Tuning a minibinder against the TRUD domain of tRNA pseudouridine synthase D

The starting design is a 69-residue minibinder that rests two helices and their connecting loop against the TRUD domain of tRNA pseudouridine synthase D from Aliivibrio fischeri. Every structure and binding effect here is a computed prediction, presumably a reasonable guess, and none has been measured.

Target sequence: GVPNYFGSQRFGHEGNNVNEARRWGRDNVRTRDNSKRSFYLSAARSWIFNHIVSQRITEGYFSQPVDGDILLDRNDRIVNENVTSEESIQKIQNGELSITAALAGDNQLPTTGTALTLEQPHLDAEPDLMALIRGNRMRHERRAIEL

Starting binder: PITAEELEEAFEELNVEIVRFFEREGESEKAFAVMKEYDELMDAGEPTPEQIAALEAKMEALRAWIRSQ

The binder's first helix lies along the target helix carrying N34, R37, S38, L41 and R45, and also reaches target F6, R10, M138 and E141. Its second helix meets target R32, N34 and S35, while its loop touches target F39. Each mutant carries a substitution in the binder and is compared with the baseline, the best design up to that point.

1. Problem: What does E23→Y do in the first helix? Solution: The modelled interface deteriorates sharply. Binder E23 packs against target F6 and forms a salt bridge with R45, despite the like charge of target E141 nearby. The mutant has no reliable pose, perhaps because a bulky, neutral ring cannot replace that charge pairing.

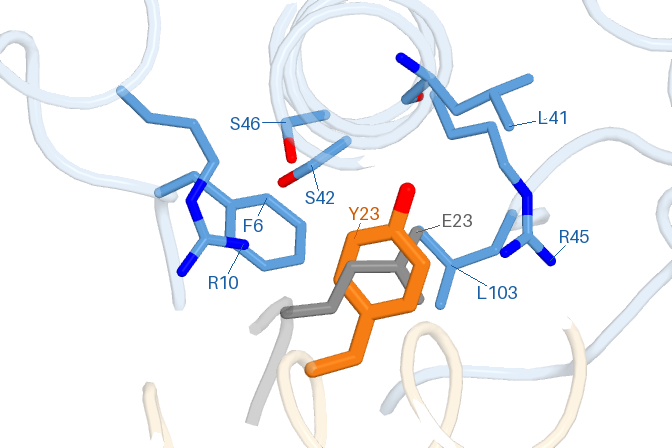
E23→Y near target F6, R10 and R45, with the old side chain gray, the new one orange and target residues blue. Dashes in these pictures mark polar contacts in a single prediction; the text counts only contacts that most of the models share.

2. Problem: How does A33→P, in the second helix, affect the design? Solution: The modelled interaction is essentially unchanged. Neither residue makes lasting contact with the target. Proline often disrupts helices, but no clear cost or benefit appears here, so the baseline keeps alanine.

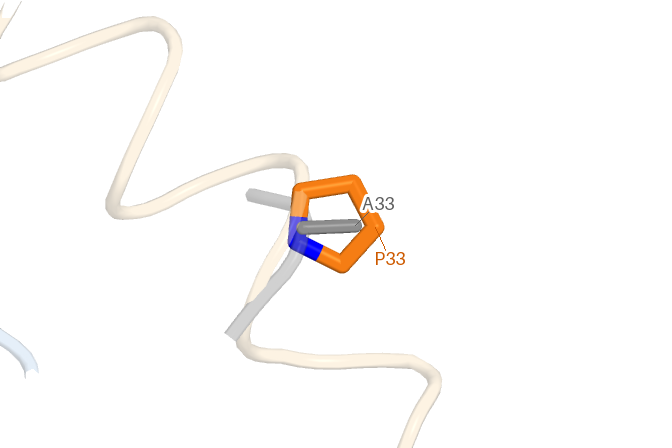
A33→P, with no target residue close enough to draw.

3. Problem: What follows from D39→L in the second helix? Solution: It is expected to reduce affinity greatly. Binder D39 lies against target R32 and N34, close to the like-charged D33, and hydrogen-bonds to N34, including its backbone. Leucine's side chain cannot make those bonds, which may explain why the mutant finds no dependable placement.

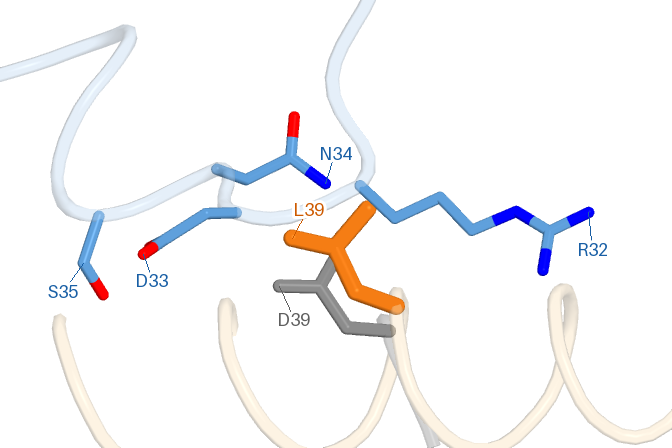
D39→L, overlaid on the earlier pose beside target R32, D33 and N34.

4. Problem: What is the effect of F11→Q in the first helix? Solution: The modelled interaction gets much weaker. Binder F11 rests on target N34, and with glutamine the binding pose becomes uncertain. A flexible polar side chain probably cannot supply the ring's broad packing surface, even beside a polar partner.

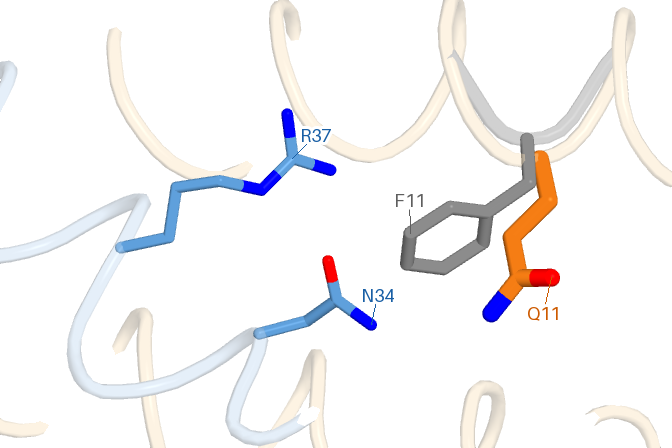
F11→Q, overlaid on the earlier pose near target N34 and R37.

5. Problem: What happens with S28→M in the loop? Solution: The modelled interface improves. Serine has no consistent target contact, whereas methionine reaches target S38 and F39, plausibly because a long nonpolar side chain suits an aromatic neighbour. Elsewhere, binder F22 gains packing on target R10 and F39, binder E9 forms a salt bridge with target R137, and binder E27 leaves target F39. This mutant becomes the baseline.

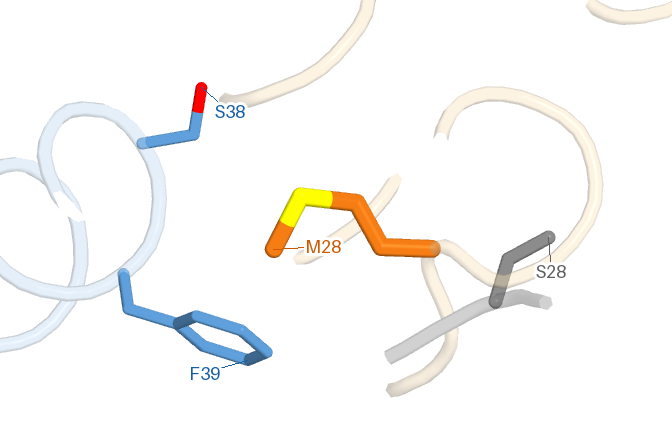
S28→M beside target S38 and F39.

6. Problem: How does N15→F, in the first helix, fare on this baseline? Solution: The modelled interface deteriorates badly. Binder N15 hydrogen-bonds to target S38, which phenylalanine's ring cannot do. The mutant has no trustworthy pose, however, so its contacts cannot establish the cause. The baseline keeps N15.

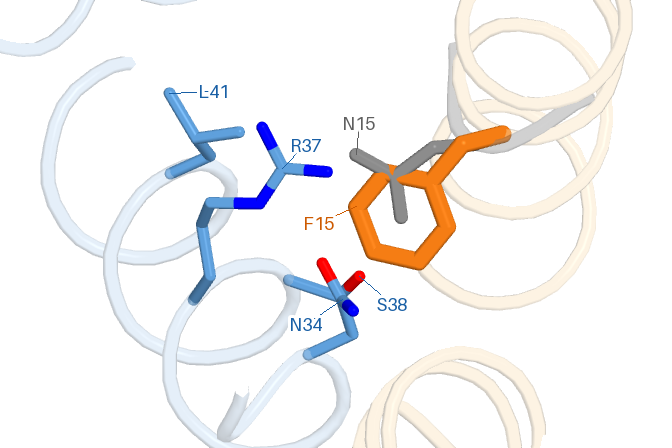
N15→F, overlaid on the earlier pose near target R37, S38 and L41.

7. Problem: What does E23→Y do with binder M28 present? Solution: Once more, the modelled interaction gets far weaker. The glutamate still touches target F6 and pairs with R45, and tyrosine again leaves the placement unresolved. The same result in both backgrounds suggests that this site favors the acid.

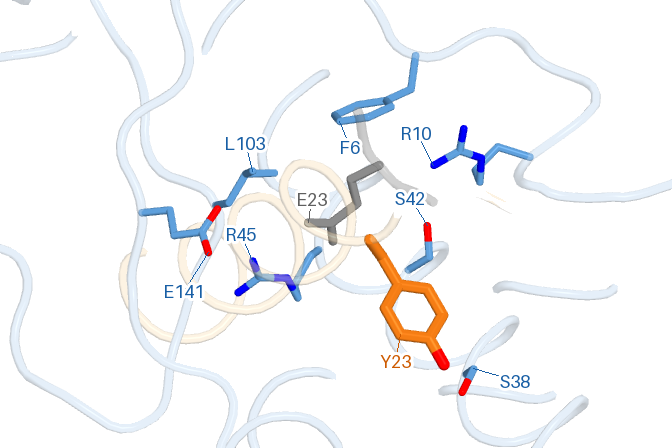
E23→Y, overlaid on the earlier pose near target F6, R45 and E141.

8. Problem: What comes of R20→Q in the first helix? Solution: This substitution is expected to reduce affinity substantially. Binder R20 both packs against target E141 and forms a salt bridge with it. Glutamine is shorter and uncharged, so losing that pairing is a likely reason the mutant has no reliable pose.

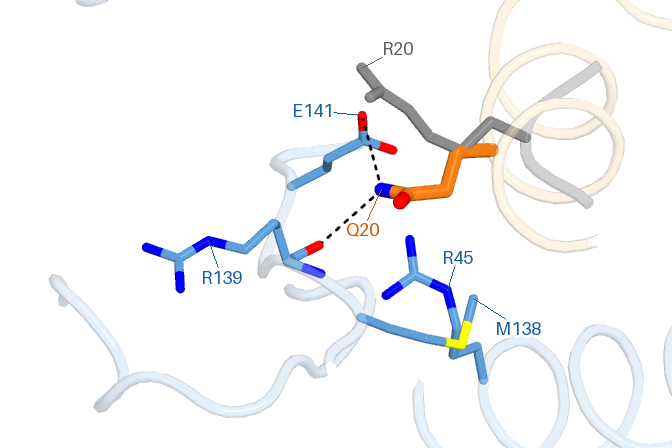
R20→Q near target R45, M138 and E141.

9. Problem: How does the loop respond to M28→K? Solution: The modelled interface deteriorates severely. Binder M28 covers target S38 and F39, while the lysine mutant cannot be placed with confidence. Both side chains are long and flexible, so lysine's charged tip may be what suits this patch poorly. Methionine stays.

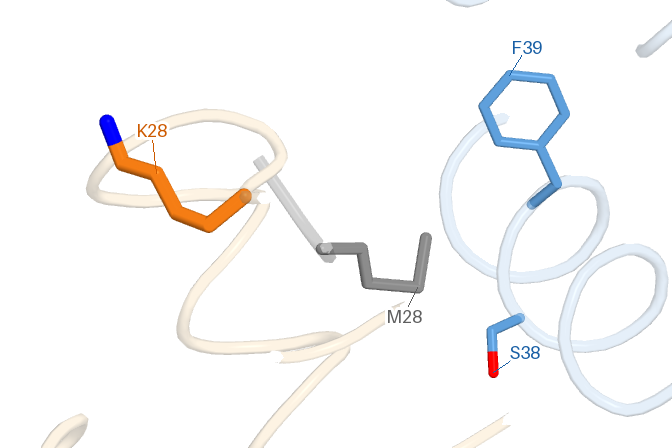
M28→K beside target S38 and F39.

10. Problem: What does F32→V change in the second helix? Solution: The modelled interaction gets much stronger. Both phenylalanine and valine pack against target S35 and F39, so the contacts alone do not explain the gain. One possibility is that the smaller side chain lets the surfaces settle together more comfortably. V32 joins M28 in the baseline.

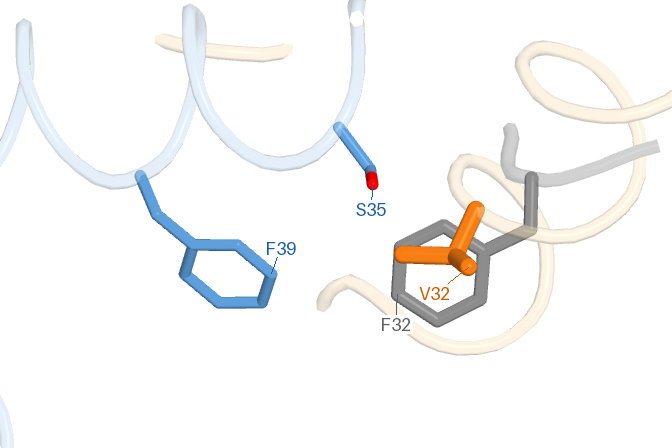
F32→V beside target S35 and F39.

11. Problem: What about Y38→F, also in the second helix? Solution: Predicted affinity stays about level. Either ring only grazes target R32 and N34, which suggests that the tyrosine hydroxyl contributes little to this interface. The baseline retains tyrosine.

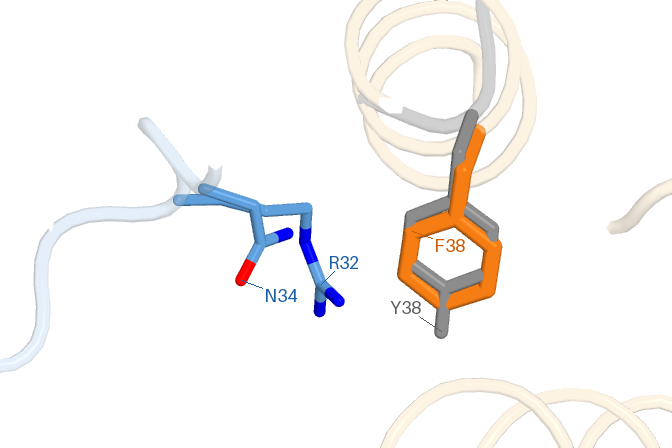
Y38→F near target R32 and N34.

12. Problem: How does N15→F fare with binder V32 present? Solution: This time it is expected to enhance affinity. The hydrogen bond to target S38 gives way to packing across target R37, S38 and L41. Meanwhile binder V19 loses contact with target S42, and binder V32 with target S35. Only F32→V separates this mutant from mutant 6, so the smaller residue may permit a fit that accommodates the new ring. F15 enters the baseline.

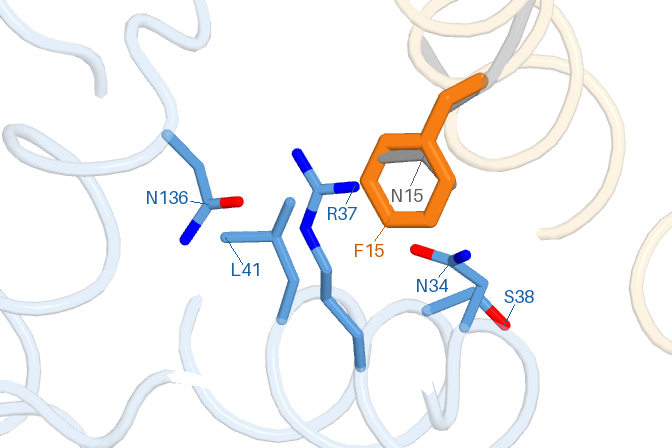
N15→F beside target R37, S38 and L41.

13. Problem: What results from M42→A in the second helix? Solution: The modelled interface deteriorates greatly. Binder M42 lies against target R32, and the alanine mutant has no dependable pose. A methyl group is probably too short to reproduce methionine's fit against the arginine.

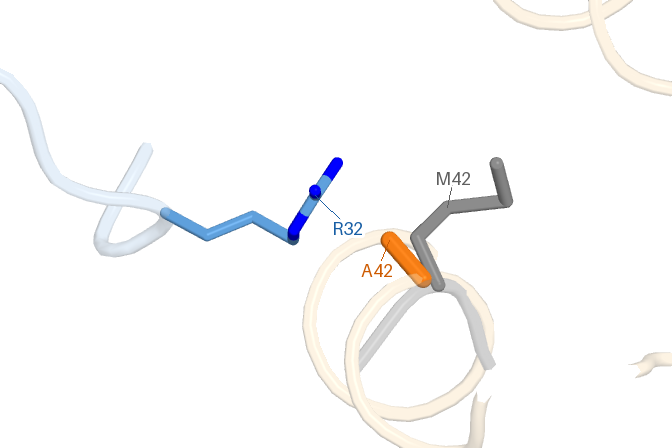
M42→A, overlaid on the earlier pose beside target R32.

14. Problem: What happens with F22→W in the first helix? Solution: The modelled interaction gets weaker. Tryptophan keeps the backbone hydrogen bond to target R10 and the packing on R10, F39 and S42, and adds target S38. However, binder M28 and V32 both lose contact with target F39. The larger ring may crowd out its neighbours, and the baseline keeps phenylalanine.

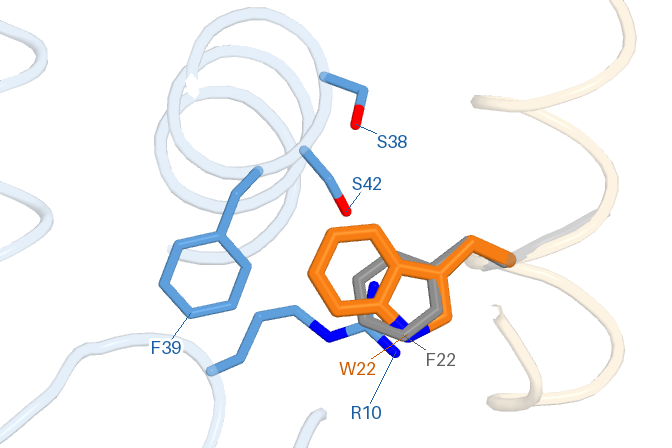
F22→W among target R10, S38, F39 and S42.

15. Problem: What is the effect of M42→W? Solution: A large reduction in affinity is expected. Methionine's contact with target R32 gives way to an uncertain pose. Since both alanine and tryptophan fare poorly, the site seems to favor methionine's intermediate size and flexibility.

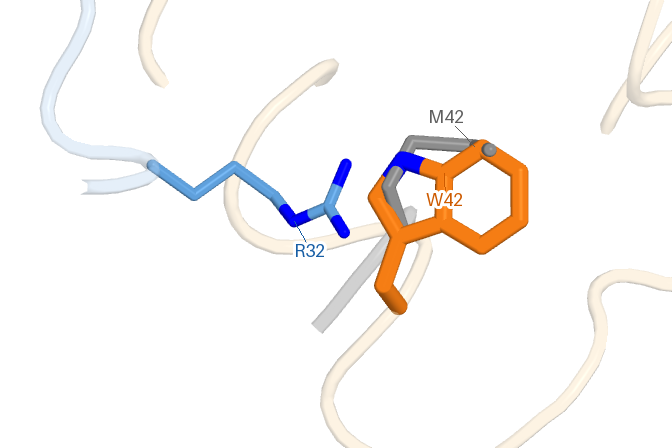
M42→W, overlaid on the earlier pose beside target R32.

16. Problem: How does D39→W affect the design? Solution: The modelled interaction becomes far weaker. Binder D39 still packs against target R32 and hydrogen-bonds to N34, whereas the mutant has no convincing placement. Like leucine, tryptophan lacks aspartate's hydrogen-bond acceptors, a plausible shared cause. The baseline stands.

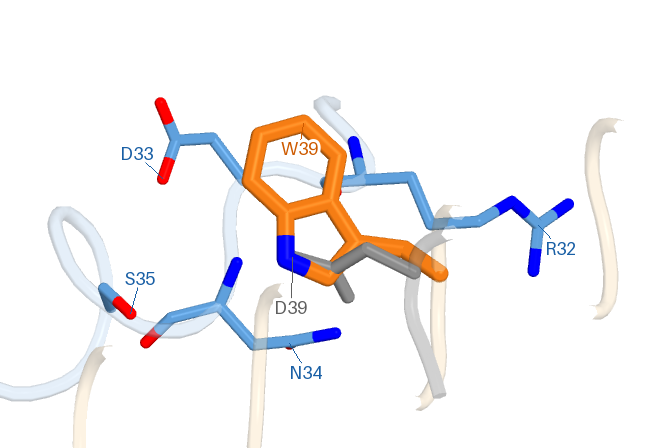
D39→W, overlaid on the earlier pose near target R32, D33 and N34.

The best design overall is mutant 12, carrying S28→M, F32→V and N15→F. Its interface is predicted with confidence, and its modelled interaction is much stronger than that of the starting design.

Final binder: PITAEELEEAFEELFVEIVRFFEREGEMEKAVAVMKEYDELMDAGEPTPEQIAALEAKMEALRAWIRSQ

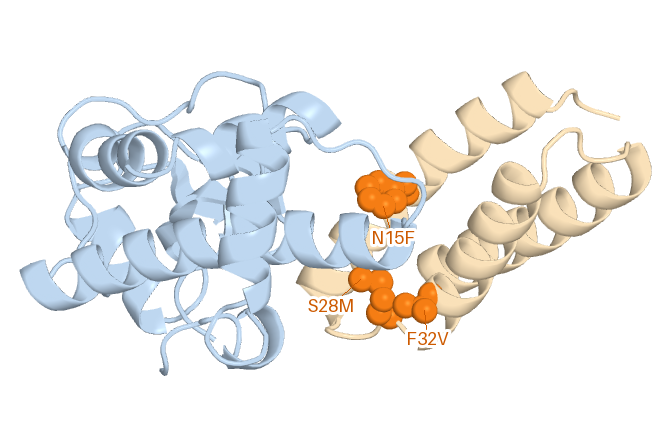
The final complex, with the target pale blue, the binder pale orange and the side chains that differ from the start as orange spheres.

For this target, the predictions favor well-fitted nonpolar packing along its helix. Target F39 is best covered by binder F22, a flexible, uncharged M28 and a compact V32. Binder F11 supplies a ring against target N34, and binder M42 a medium-sized side chain against target R32. Binder F15 spans target R37, S38 and L41, but is favored only with V32 in place. Binder V16, V19 and M35 add packing, though they remain untested.

The predictions also favor keeping the polar anchors: a basic binder R20 for target E141, an acidic binder E23 for target R45, and binder D39 for hydrogen bonds to target N34. Binder E12 and D43, also untested, pair with target R37 and R32 respectively. The changes to avoid in the binder are neutral replacements at 20 and 23, hydrophobic ones at 39, glutamine at 11, lysine at 28, a larger ring at 22, and a much smaller or larger side chain at 42.